Mutations at a nanobody's interface with the acyl-CoA thioester hydrolase YbgC

The starting design is a 115-residue nanobody that lays its CDRs and part of its framework over a largely hydrophobic, loop-rich patch of the target, YbgC. No experimental data stand behind the structures or binding outcomes here; all are predictions.

Target sequence: MYINRTNIRVRYVETDQMGIVHHSNYYIWFEVGRTEFIKDSGMTYTEIEKEKIMFPVVESGCKYIEGAKYEDKLIIETFIEKLTPAKAIFSYNIIRERDNKILAKGSTTHAFVDSETFRVVNLKKKNPEIWRKLTKLYSPE

Starting nanobody: QLQLVESGGGLVQAGGSMRLSCAASRNVDLDIIGWHRQAPGKQRELVAKIYDGRTNYADSVKGRFTISRDNTKNTVYLQMNSLKVEDTAVYYCAAWDTGSFGFYWGQGTQVTVSS

A model of the two together, with the target as the first chain:
Amino acid sequence: MYINRTNIRVRYVETDQMGIVHHSNYYIWFEVGRTEFIKDSGMTYTEIEKEKIMFPVVESGCKYIEGAKYEDKLIIETFIEKLTPAKAIFSYNIIRERDNKILAKGSTTHAFVDSETFRVVNLKKKNPEIWRKLTKLYSPE
Amino acid sequence: QLQLVESGGGLVQAGGSMRLSCAASRNVDLDIIGWHRQAPGKQRELVAKIYDGRTNYADSVKGRFTISRDNTKNTVYLQMNSLKVEDTAVYYCAAWDTGSFGFYWGQGTQVTVSS
């Protein structure tokens, strides 16, 4: 199983008056991790859009274990938990670097959609190259 | 269930401007939103879309049309400037509905550009 690890630091604007991160910001961090994961496959979202494919989020969730604080250094772990020709499920761990504690766990479910017709597609049939690049990171060699 | 109501269509002279609106029955901040059009005798085509904060336009409308949204009103807009006779079509809005794994389409609004 391939895991992308991305480093971030909690910014002041992400925190409340007590220095605790608002939980809505965790989904922004999930997007950061997912973007970096896609780059590891040899693609960017811009390149995928040129191929007329979109990955809309159809479901998401987050389990909050412990609050992140201003200036915490975090590791976002991102991996594909499930991949079918119709959908992808990404999973995330938010880890505090100094003590390696998991602060949050999350998931996002994505459909594959033709960006011009707005129809859900079978990615393996619609774009075999994008499909192969994703499956390389879902299935260990 | 998501419902979409288009408005703002009608008759306009070539070179004129028109703004279409699409009001959604609930918040659509995370949905894909787009405008398609269907001219007489032609297939429906994408005109403009918003996806993940990005906008895209068909080549035929780049520089003339602008898609935007007002999340406080759950409304998507299509500003159409420098209109041409070939822009005459029924314009449809569409939004992704996470509850049903599908796109919902509006009823369409007629735009007619006279020379």

Numbering runs sequentially along each chain, with no antibody scheme. In CDR3, W96 lies against target P56, V58, A111, V113 and V120, while the nanobody's T98 and F101 also meet target V58. Target F118 is surrounded by the nanobody's H36, L46, K49, A94, F103 and W105. In CDR1, I32 rests on target P56. In CDR2, Y51 hydrogen-bonds to the backbone of target F55, R54 pairs with target E49, and D52 sits near the like charge of target E31.

Variant 1. A94Y is predicted to be unfavorable for binding. The small CDR3 alanine sits directly against target F118, and with tyrosine the nanobody cannot be placed reliably. There is probably no room for a second ring, and the start remains the running best.

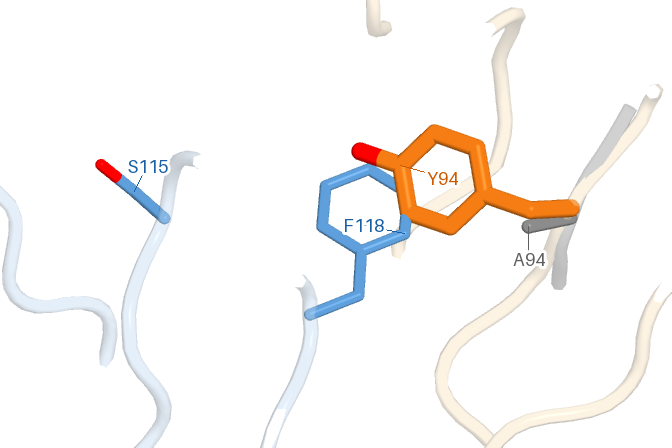
A94Y laid onto the earlier pose near target S115 and F118, with the old side chain gray, the new one orange and the target blue. The close-ups each come from a single predicted structure, whose polar contacts are dashed; the text goes by what most predictions agree on, which may be fewer bonds.

Variant 2. Owing to D31A and W96L together, the modelled complex weakens. D31 in CDR1 has no stable partner, whereas W96 spans the hydrophobic patch. Losing that ring is the likelier cause, but the pose is uncertain and the mutations cannot be separated. Neither is kept.

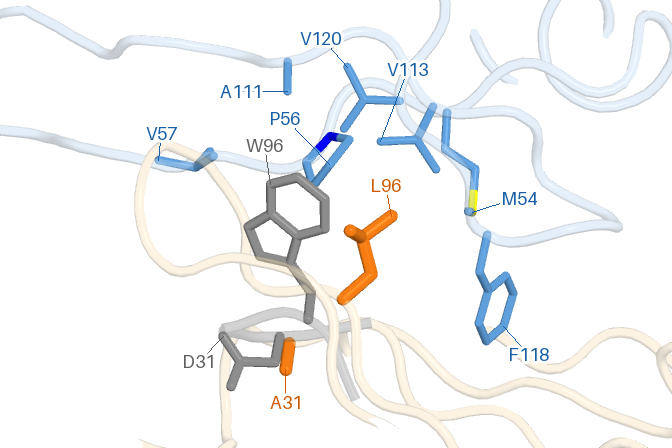
W96L and D31A laid onto the earlier pose near target M54, P56, V113 and F118.

Variant 3. If W96F is applied to the nanobody, predicted binding goes up sharply. Phenylalanine gives up target A111 but reaches F118 and keeps the other contacts. The nanobody's Y51 moves its hydrogen bond to the backbone of target V57, and its W105 leaves target F118. The smaller ring seems to seat better, and this becomes the running best.

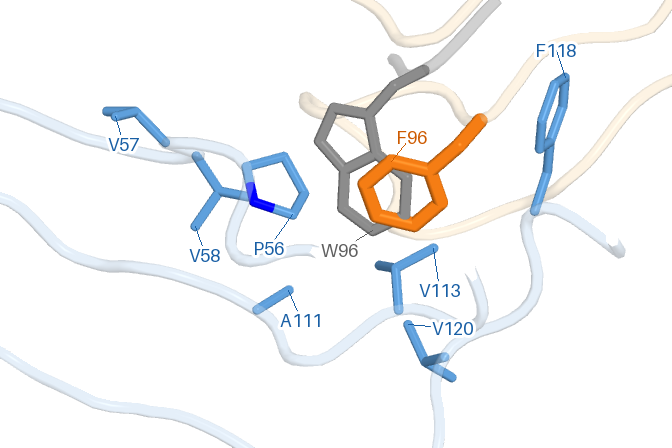
W96F among target P56, V58, A111, V113, F118 and V120.

Variant 4. Modelling F96K against the target places it far below the running best. No dependable pose emerges, presumably because a charged amine replaces a ring surrounded by nonpolar side chains. Phenylalanine stays.

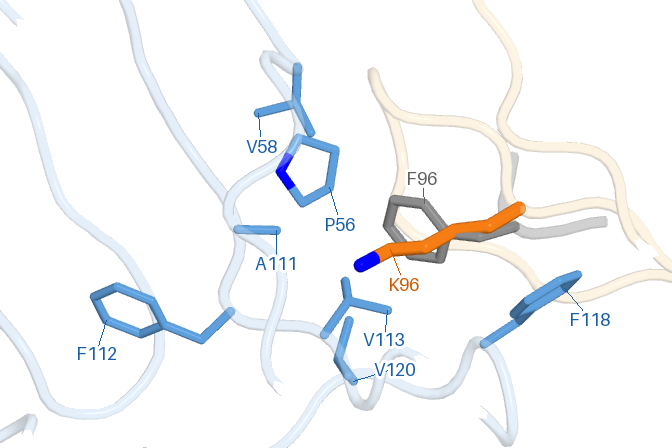
F96K laid onto the earlier pose near target P56, V58, V113 and F118.

Variant 5. If F103V is made, binding is expected to be better. Both side chains at this CDR3 position touch target F118 and R119, so the contacts do not explain the gain, though a compact valine may fit more easily. The mutation is carried forward.

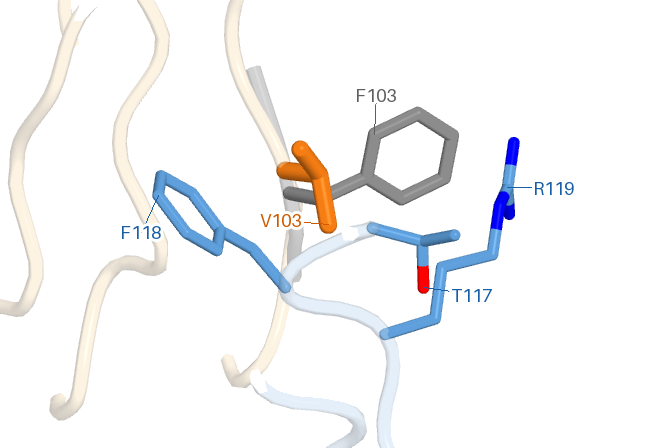
F103V beside target T117, F118 and R119.

Variant 6. F96I is computed to be strongly unfavorable and is dropped. The ring covers target P56, V113, F118 and V120, whereas isoleucine leaves the placement unresolved. Hydrophobicity alone appears insufficient here.

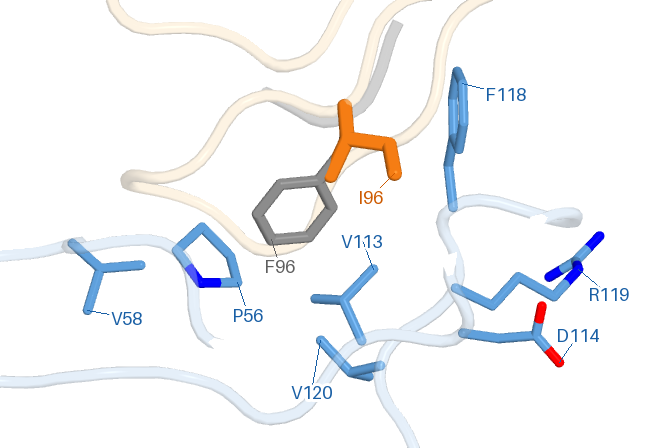
F96I laid onto the earlier pose near target P56, V113, F118 and V120.

Variant 7. Owing to Y51K, the predicted complex weakens greatly. The CDR2 tyrosine lies on target M54 and P56 and hydrogen-bonds to the V57 backbone. Lysine gives no trustworthy pose; it can donate a hydrogen bond, but probably cannot replace the ring's packing. Tyrosine is retained.

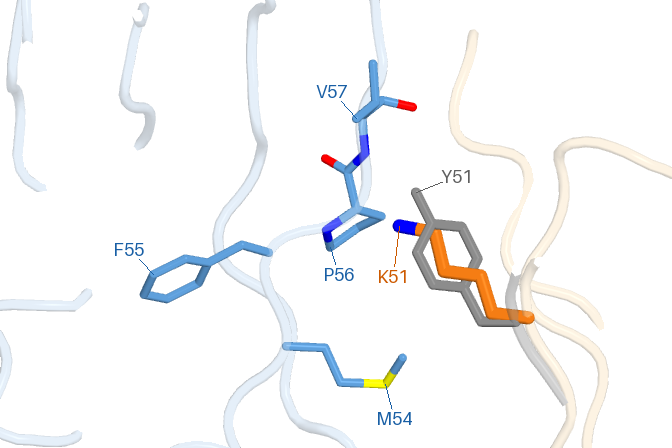
Y51K laid onto the earlier pose near target M54, F55, P56 and V57.

Variant 8. If F96L is applied, computed binding drops steeply. Leucine holds target V113 and F118 but lets go of P56 and V120, and the nanobody's T98 loses target V58. A branched chain apparently cannot bridge the patch as a flat ring does, so the running best stands.

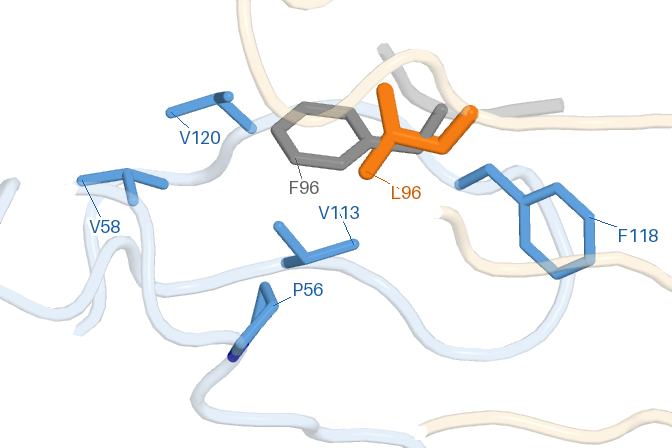
F96L among target P56, V58, V113, F118 and V120.

Variant 9. The prediction for T98E puts it below the running best. This CDR3 position touches target V58 either way, and the nanobody's F96 even gains that contact. The contacts offer no explanation, though a carboxylate beside valine may be costly to desolvate.

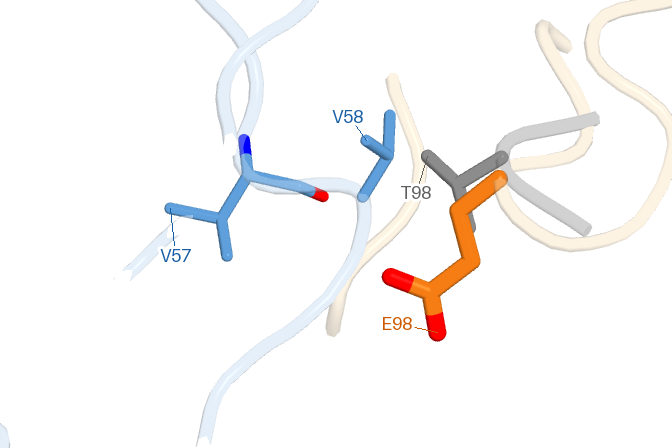
T98E beside target V57 and V58.

Variant 10. If T98L is made, binding is predicted to be poorer. Leucine still meets target V58, but the nanobody's F96 loses target P56. With both a charged and a nonpolar replacement falling short, size may be the shared problem. Threonine stays.

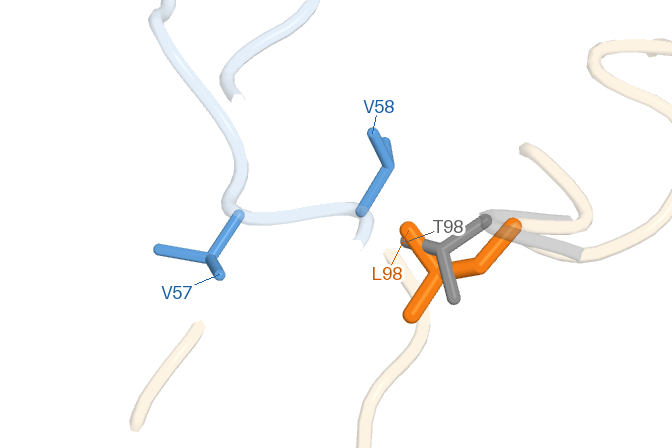
T98L beside target V57 and V58.

Variant 11. N56G is neutral for predicted binding. The CDR2 asparagine leans on target E49 and glycine makes no lasting contact, suggesting that this interaction contributes little. The running best is unchanged.

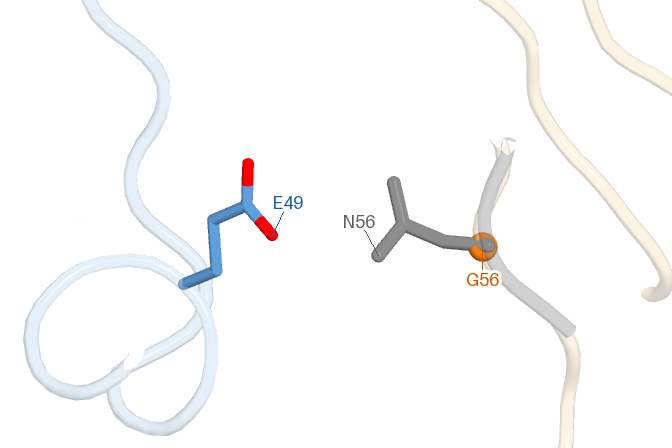
N56G beside target E49.

Variant 12. Owing to I32L, the modelled complex weakens markedly. In CDR1, leucine keeps target M54, P56 and F118 but loses V113. The nanobody's F96 also leaves target F118, and its V103 leaves target R119. Moving the branch point seems to unsettle the shared packing, despite new contacts from neighbouring D31. Isoleucine is retained.

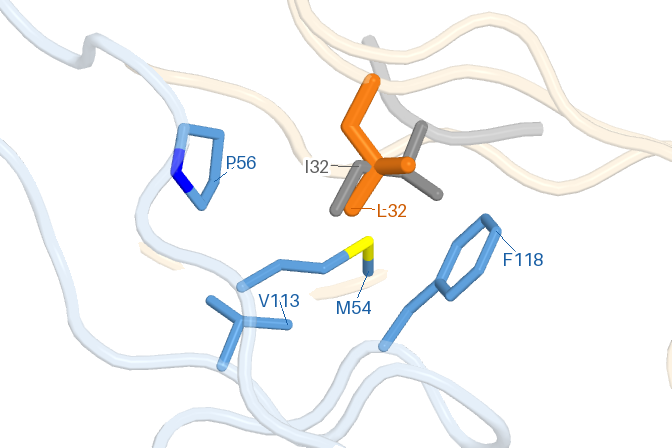
I32L among target M54, P56, V113 and F118.

Variant 13. If N56S and F101L are applied together, predicted binding goes up. Serine only grazes target E49, and the CDR3 leucine keeps target V58 while releasing V120. The nanobody's F96 gains target V58, perhaps because it has more room. Neither mutation can take the credit alone, and both enter the running best.

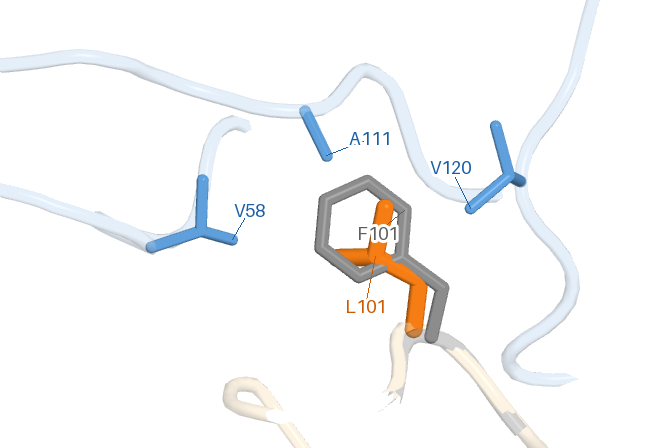
F101L near target V58, A111 and V120.

Variant 14. Modelling Y51M places it below the running best. Methionine preserves the packing on target M54 and P56 but cannot donate the hydrogen bond to the V57 backbone. That loss is a plausible reason, and tyrosine stays.

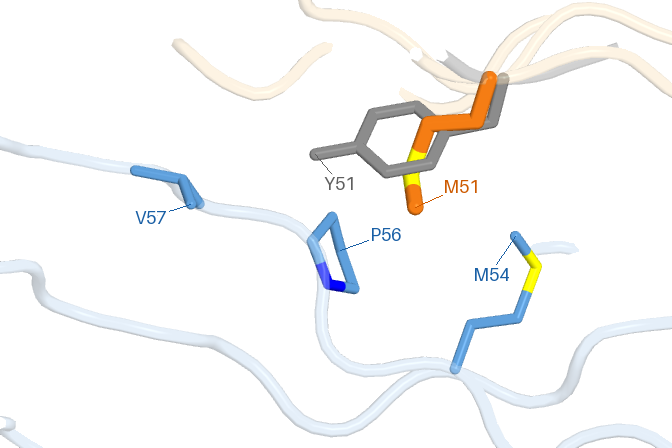
Y51M beside target M54, P56 and V57.

Variant 15. If F96V is made, binding is expected to be much poorer. Valine reaches only target F118, losing P56, V58, V113 and V120. The nanobody's L101 picks up target A111 and V120, but apparently cannot stand in for the ring. The mutation is dropped.

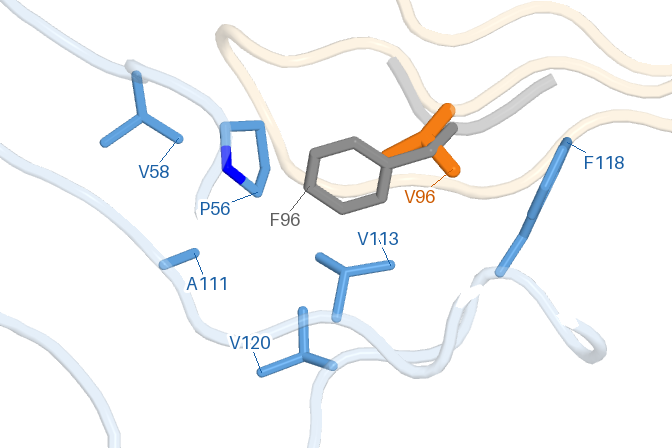
F96V among target P56, V58, V113, F118 and V120.

Variant 16. Y51K with V103L is predicted to be very unfavorable. The pair replaces the tyrosine bonded to the target backbone and the valine on target F118 and R119, and no reliable pose results. Y51K alone is already very costly, so this says little about V103L. Neither is kept.

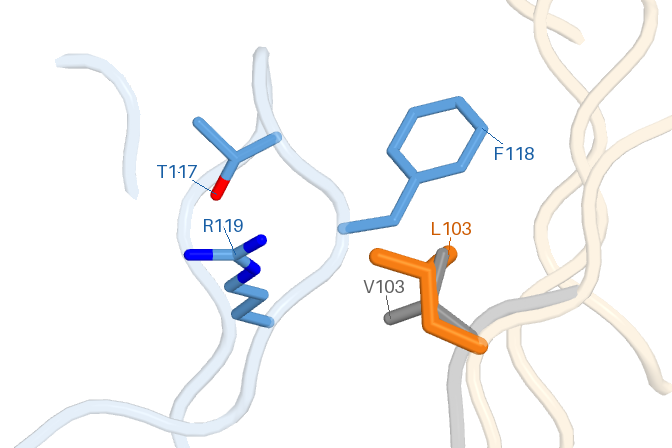
V103L laid onto the earlier pose near target T117, F118 and R119.

Variant 17. Owing to D31P, the computed complex strengthens. Where aspartate has no steady partner, proline rests on target P56. The nanobody's I32 regains target V113, its Y51 bonds to the backbone of target F55 instead of V57, and its D52 is no longer close to target E31. Added packing, less repulsion and a stiffer CDR1 could each contribute. This becomes the running best.

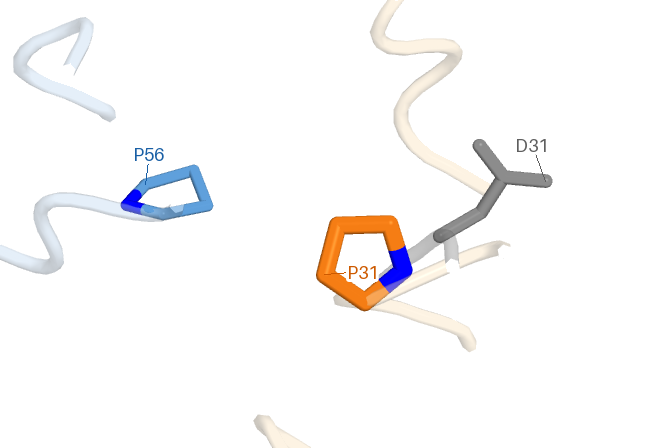
D31P beside target P56.

Variant 18. If P31A is applied, predicted binding goes down. Alanine loses target P56, and the surrounding contacts revert, including the approach of nanobody D52 to target E31. This suggests that the benefit comes from proline itself, beyond removal of the aspartate's charge. Proline stays.

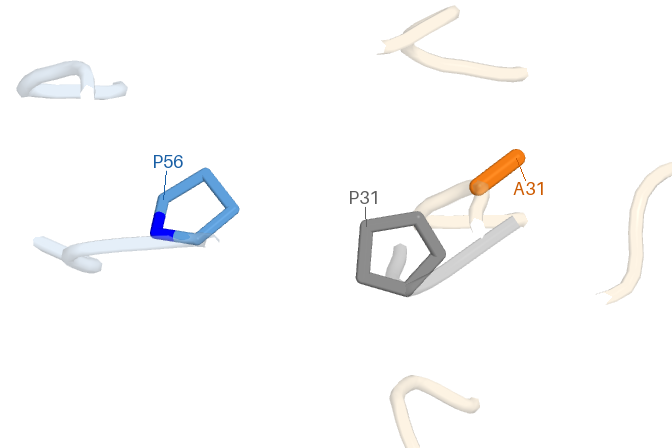
P31A beside target P56.

The best design overall is variant 17, which carries D31P, N56S, W96F, F101L and F103V. Its interface is modelled with confidence, and it is predicted to bind far better than the start.

Final nanobody: QLQLVESGGGLVQAGGSMRLSCAASRNVDLPIIGWHRQAPGKQRELVAKIYDGRTSYADSVKGRFTISRDNTKNTVYLQMNSLKVEDTAVYYCAAFDTGSLGVYWGQGTQVTVSS

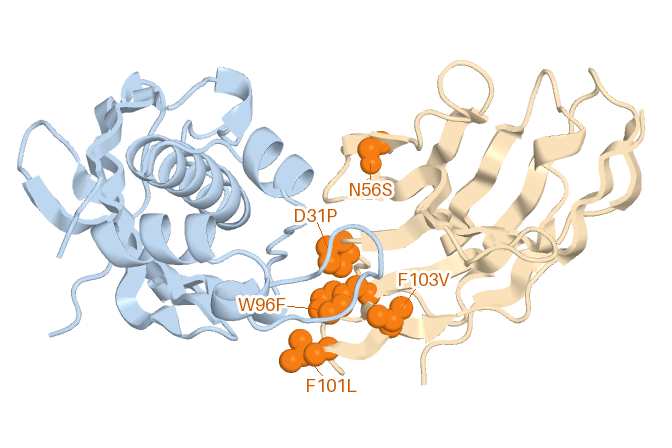
The final complex, with the target pale blue, the nanobody pale orange and side chains that differ from the start as orange spheres.

The predictions favor a binder that closely covers YbgC's nonpolar surface at M54, P56, V58, V113, F118 and V120. On the nanobody, positions 96, 32 and 51 carry the interface. Position 96 does best with phenylalanine, well ahead of tryptophan, the branched aliphatics and lysine. Position 32 prefers isoleucine to leucine, and position 51 prefers tyrosine, which both packs and hydrogen-bonds to the target backbone. Around this core, the models favor proline at 31 and compact side chains: alanine at 94, threonine at 98 and valine at 103. Leucine at 101 and serine at 56 are supported only as a pair. Nanobody H36, L46 and K49 also enclose target F118, though none is varied here. The changes to avoid, by these predictions, are charges against the hydrophobic patch, extra bulk at 94 or 98, and loss of the aromatic ring at 51 or 96.